# Nanobody interface with an MmcQ/YjbR family DNA-binding protein

Target, an MmcQ/YjbR family DNA-binding protein: MNRTDIFEYVKNKYLTDPEYLWKKYPRYAVLRHQDSRKWYAIIMDVDKVKLDVTEDIGVEDLIDIKLPPETISNLHEFPEFLPAYHMNKTHWISVRLELAKAEELTNLIDESFRLTE

Starting nanobody, numbered sequentially rather than by an antibody scheme: QVQLQESGGGLVQAGGSLRLSCTTSGFTSSFSVVSWFRQAPGEEREFVGAILLRSDYPYYADSVKGRFTISRDNAKNTFYLQMNSLKTEDTAVYYCAAGSPWGYGERKPEKYDYWGQGTQVTVSS

This is the structural model for those sequences.
């Protein structure tokens, strides 16, 4: 499931359109609630060098989502998850889109949406 | 004790197909990733692909995407590497490995605790 698929999913389910808040990072996409304007996800194209990956070059899409701290702690032992890029690491986690199964990713997005209501 | 055994290697012509097997025994619930690596003579081990056991999700190196497929048979405790459209540069000893890498560790041989002995794949022109 790539970023385009995610945008279609949240548009259909939550009426979310991605918002681009940073001129320096024109592809950083914020997903927020219509009413409260709280953020429930952020999709970022991140250079792998900045993620301390020395073996690969290029850019990878990450999605930051909010989860309970205990859930985040349990997920850090699996390769599809990283400590949150830029967001609070206690309440947010980064997901490597390339490694995430679509059903799992949509479940995680939905949980983040509920937690931020 | 976790043990891994590869099989199915051999000689194949370019454009051909081959399926490798990795049979596991012991504490299979003690690791989260099974990966395939390959090593050509005089080179370091190269990541080929992995299967994430939690989600049953395969992940591939760019050089093999679209040609190789990783799958598993839980009833047989066996992992498969289906190799299609083989090229001479795919010639190597292929290893399966198991461990619990995290972050980008799935691509790094040193993050894996258990290794098979390897099976030779030779692709002729």

All structures and outcomes here are computed rather than measured, with each substitution's effect inferred from a prediction of the interface.

## CDR1 and the middle of CDR3

Changing the binder's serine 32 to glycine is predicted to be very harmful. In the starting design, which serves as the first reference, this CDR1 serine rests against target Phe78. With glycine, the nanobody has no reliable placement on the target. Losing the small side chain may remove useful packing, loosen the loop, or both.

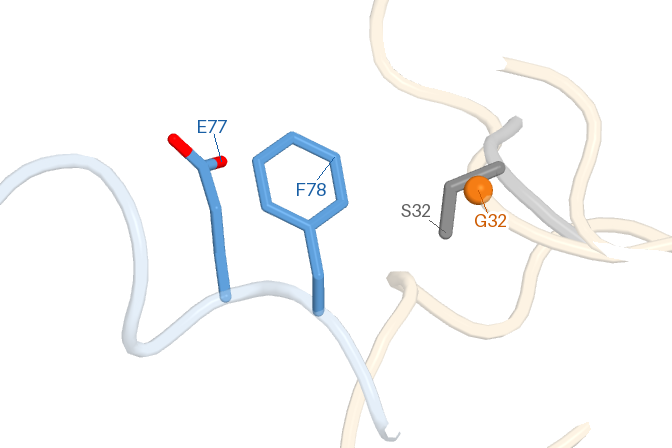
Serine 32 to glycine, overlaid on the reference pose, with the old side chain in gray, the new residue in orange and target Glu77 and Phe78 in blue. Only one of the repeated predictions is pictured each time, with dashes for its possible hydrogen bonds; the discussion ignores those that don't recur across predictions.

A variant with tyrosine 104 changed to valine is predicted to bind far worse. This CDR3 tyrosine lies against target Leu51, Val53, Glu60, Leu82 and Arg96, and forms a hydrogen bond with Glu60. The valine variant gives no trustworthy complex to inspect. Valine is hydrophobic, but it is short and branches next to the backbone, so it may not reach far enough into this patch.

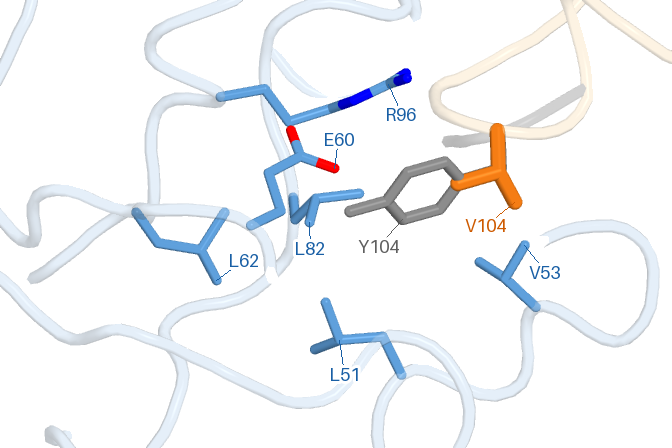
Tyrosine 104 to valine, overlaid on the reference pose, with target Leu51, Val53, Glu60, Leu82 and Arg96.

The substitution of glycine 103 to glutamate is predicted to be strongly harmful. The binder's Gly103 makes a backbone hydrogen bond to target Arg96, and with glutamate the docking becomes uncertain. An acid might seem a good partner for an arginine, but this turn of CDR3 probably depends on glycine's small size or backbone freedom.

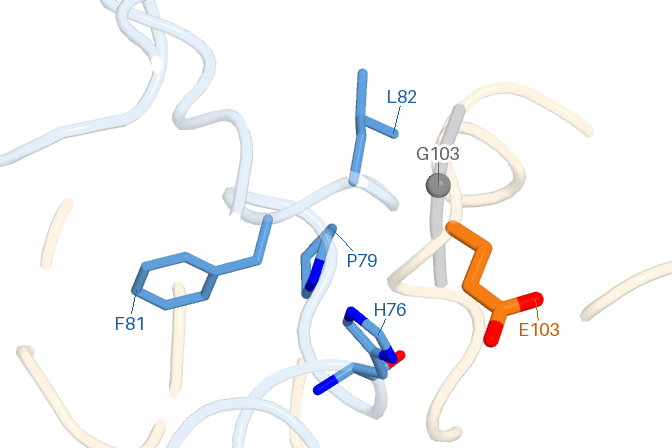
Glycine 103 to glutamate, overlaid on the reference pose, with target His76, Pro79, Phe81 and Leu82.

## CDR3 from position 100 to 106

Changing proline 101 to valine is predicted to be helpful, and this variant becomes the reference. The proline only grazes target Glu77 and Pro79. Valine is similarly peripheral, adding a faint contact with target Phe78, while binder Val33 loses its packing against target Pro79. These contacts do not explain the gain. Removing proline's ring may let the loop take a more suitable shape.

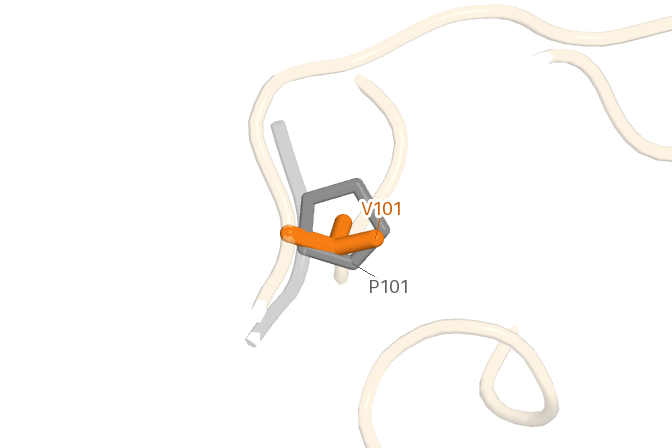
Proline 101 to valine, with no target residue close enough to be drawn.

With glutamate 106 changed to isoleucine, the nanobody is predicted to bind much worse. The binder's Glu106 forms a salt bridge with target Arg96, which isoleucine cannot supply. The variant has no dependable binding position, suggesting that this charge pair helps anchor CDR3.

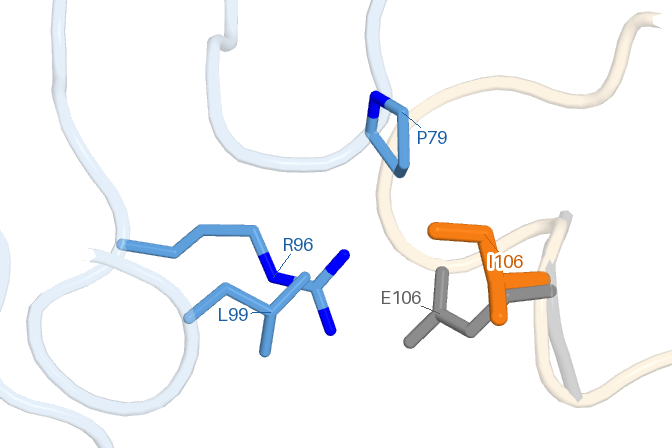
Glutamate 106 to isoleucine, overlaid on the reference pose, with target Pro79, Arg96 and Leu99.

Serine 100 to asparagine is predicted to be harmless but brings no gain, so the reference keeps serine. The serine has no consistent contact with the target, and asparagine just brushes target Glu77. Elsewhere, binder Tyr104 gains packing against target Lys48, while binder Arg107 loses its salt bridge to target Asp56. These changes may offset each other or simply matter little.

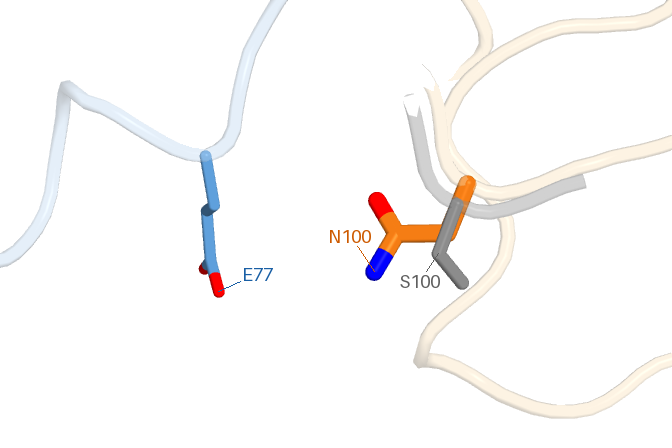
Serine 100 to asparagine, with target Glu77.

Changing glutamate 106 to threonine is predicted to be very harmful. The acid that paired with target Arg96 is gone, and the complex again cannot be placed reliably. Since polar threonine and hydrophobic isoleucine both fare badly, the likely requirement is glutamate's negative charge and reach, although both replacements also branch near the backbone.

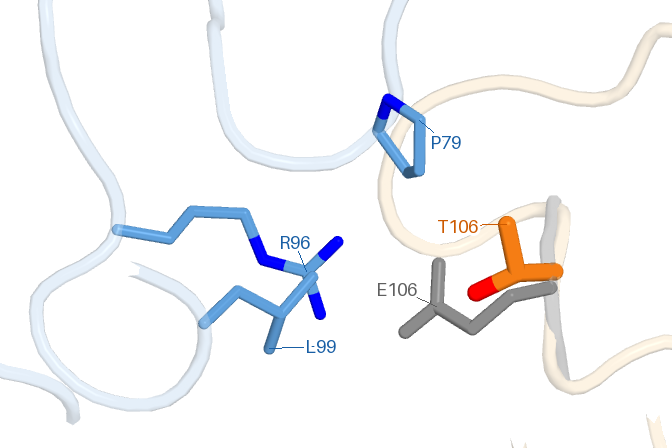
Glutamate 106 to threonine, overlaid on the reference pose, with target Pro79, Arg96 and Leu99.

The glycine 103 to arginine variant is predicted to bind far worse. Where glycine offers its backbone to target Arg96, arginine adds bulk and a like charge, and no convincing arrangement emerges. Long side chains of either charge are thus disfavored, which points to space or loop geometry more than to electrostatics.

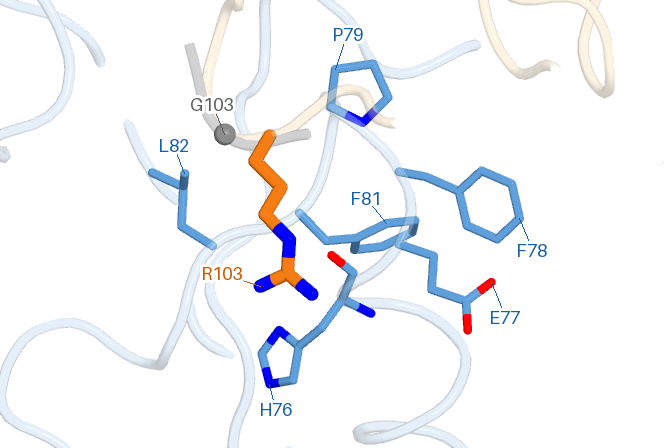
Glycine 103 to arginine, overlaid on the reference pose, with target His76, Glu77, Phe78, Pro79, Phe81 and Leu82.

Tyrosine 104 to histidine is predicted to be severely harmful. Tyrosine's contacts around target Leu51, Leu82 and Arg96 give way to an uncertain docking. An aromatic ring that can form hydrogen bonds is apparently not enough, and histidine may be too polar for this partly hydrophobic surface.

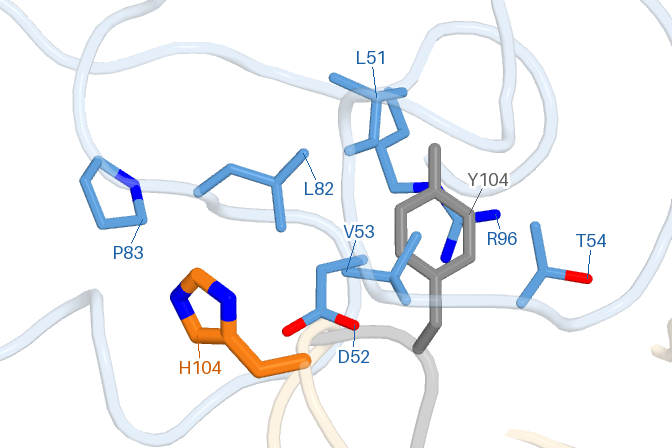
Tyrosine 104 to histidine, with target Leu51, Asp52, Val53, Thr54, Leu82, Pro83 and Arg96.

## CDR2 at position 57

With tyrosine 57 changed to serine, the nanobody is predicted to bind worse. The tyrosine lies along target Leu99, Ala100 and Lys101, whereas serine makes only glancing contact with Leu99 and Lys101. Both side chains carry a hydroxyl, so the loss probably reflects the missing ring and the surface it covers.

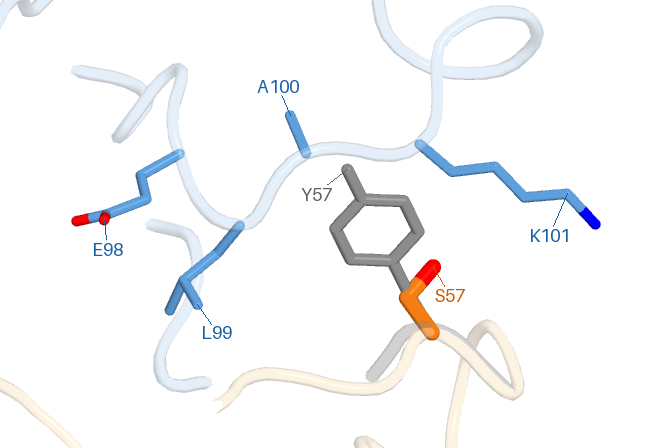
Tyrosine 57 to serine, with target Glu98, Leu99, Ala100 and Lys101.

## CDR3 from position 101 to 104

Changing tryptophan 102 to lysine is predicted to be helpful, and Lys102 joins Val101 in the reference. Tryptophan leans on target Glu77 and Phe78. Lysine gives up Phe78 but stays against Glu77 and adds a salt bridge to it, so complementing this acid seems more useful than covering it with a large ring. Binder Val33 also regains its contact with target Pro79, while binder Arg107 loses its salt bridge to target Asp56.

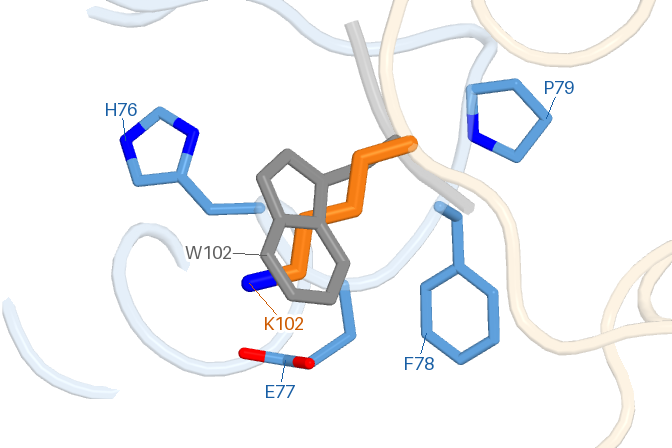
Tryptophan 102 to lysine, with target His76, Glu77, Phe78 and Pro79.

The tyrosine 104 to leucine variant is predicted to bind better and becomes the reference, retaining Val101 and Lys102. Before the substitution, tyrosine contacts target Lys48, Leu51, Val53, Thr54, Glu60, Leu82 and Arg96. Leucine keeps Lys48, Leu51, Glu60 and Arg96, adds Glu55, and gives up the hydrogen bond to Glu60. Nearby, binder Lys108 gains salt bridges to target Asp52 and Glu55 and a hydrogen bond to Thr54, and binder Arg107 no longer sits close to the like charge of target Arg96.

Leucine is longer than valine and less polar than histidine, so it may fill the patch while allowing better charge pairing around it. Those two were tried before Lys102 was present, however, so the comparison is not exact.

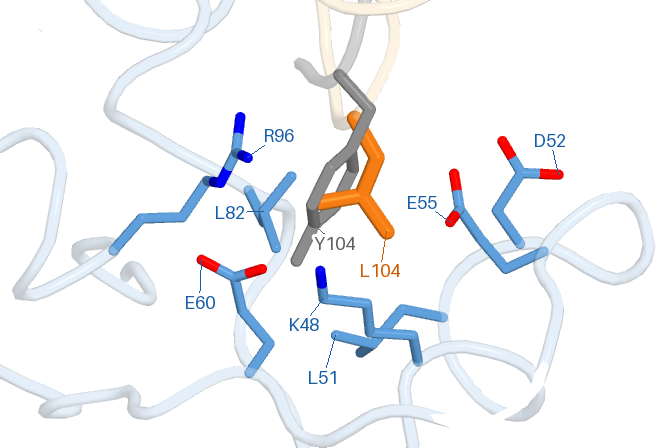
Tyrosine 104 to leucine, with target Lys48, Leu51, Asp52, Glu55, Glu60, Leu82 and Arg96.

Glycine 103 to asparagine is predicted to be harmful. The backbone hydrogen bond to target Arg96 disappears, and asparagine only skims target Asp52, Leu82 and Pro83. Binder Leu104 also loses contact with target Glu55 and Glu60, as does binder Arg54 with target Phe81. Even a modest, neutral side chain here seems to disturb how the nanobody sits.

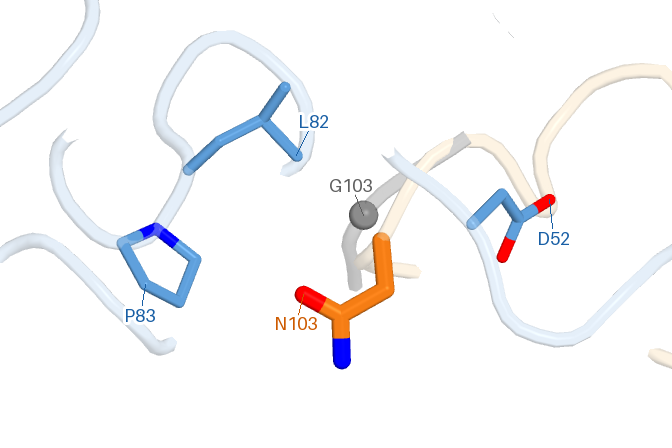
Glycine 103 to asparagine, with target Asp52, Leu82 and Pro83.

Changing valine 101 to tryptophan gives a nanobody predicted to bind far worse. Valine makes only light contact with target Glu77, Phe78 and Pro79, yet tryptophan leaves the complex without a reliable arrangement. Light contact need not mean spare room, and the large ring may crowd the target or the binder's own loops.

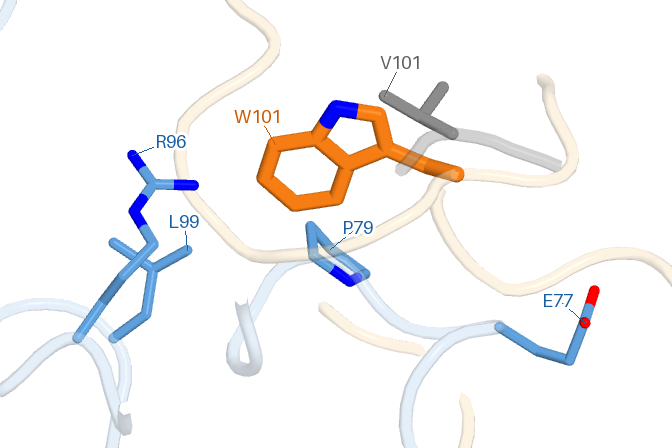
Valine 101 to tryptophan, overlaid on the reference pose, with target Glu77, Pro79, Arg96 and Leu99.

## CDR2 at position 59

Tyrosine 59 to phenylalanine is predicted to be very harmful. Tyrosine sits against target Glu98 and Leu99, whereas phenylalanine holds no consistent contact and the nanobody shifts on the target. Binder Leu104 loses target Glu55 and Glu60, and binder Lys108 loses its salt bridge to target Asp52. The hydroxyl is the only chemical difference, so it appears to matter, though no hydrogen bond from it to the target is seen that would explain why.

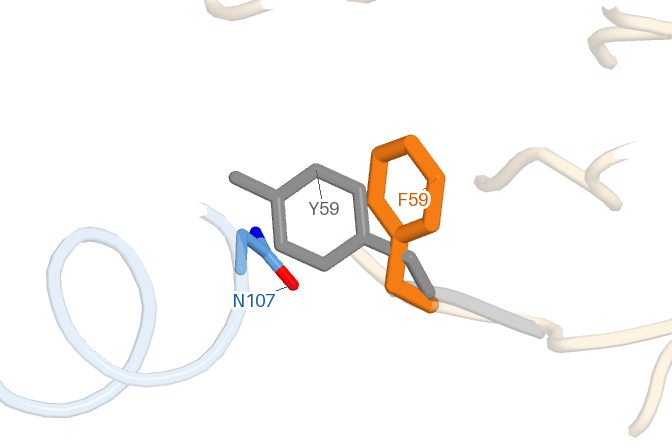
Tyrosine 59 to phenylalanine, with the reference binder overlaid on the variant's pose and target Asn107 drawn.

## The whole interface

The best design carries proline 101 to valine, tryptophan 102 to lysine and tyrosine 104 to leucine. It is predicted to bind far better than the starting nanobody, and its interface is modelled with confidence.

Final sequence: QVQLQESGGGLVQAGGSLRLSCTTSGFTSSFSVVSWFRQAPGEEREFVGAILLRSDYPYYADSVKGRFTISRDNAKNTFYLQMNSLKTEDTAVYYCAAGSVKGLGERKPEKYDYWGQGTQVTVSS

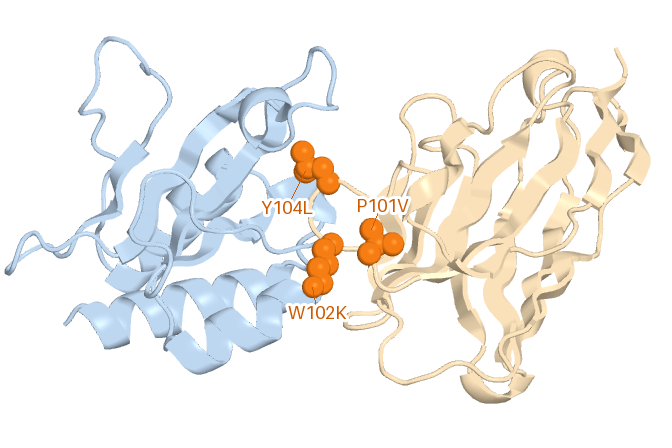
The final complex, with the target in pale blue, the binder in pale orange and the side chains that differ from the start as orange spheres.

The predictions favor a CDR3 built around target Arg96, with glycine at 103 for the backbone hydrogen bond, glutamate at 106 for the salt bridge, and leucine at 104 against that arginine and target Leu51. They also favor lysines facing the target's acids, with binder Lys102 at Glu77 and binder Lys108 at Asp52 and Glu55, although position 108 was never varied. Valine suits position 101 better than proline.

Outside CDR3, the predictions favor keeping binder Ser32 against target Phe78, and binder Tyr57 and Tyr59 along target Glu98 to Lys101. Binder Arg54, also never varied, pairs with target Glu80 and Glu104. The binder changes to avoid are adding a side chain at 103, removing the acid at 106, placing a short or polar residue at 104 or a bulky one at 101, and trimming the side chains at 32, 57 or 59.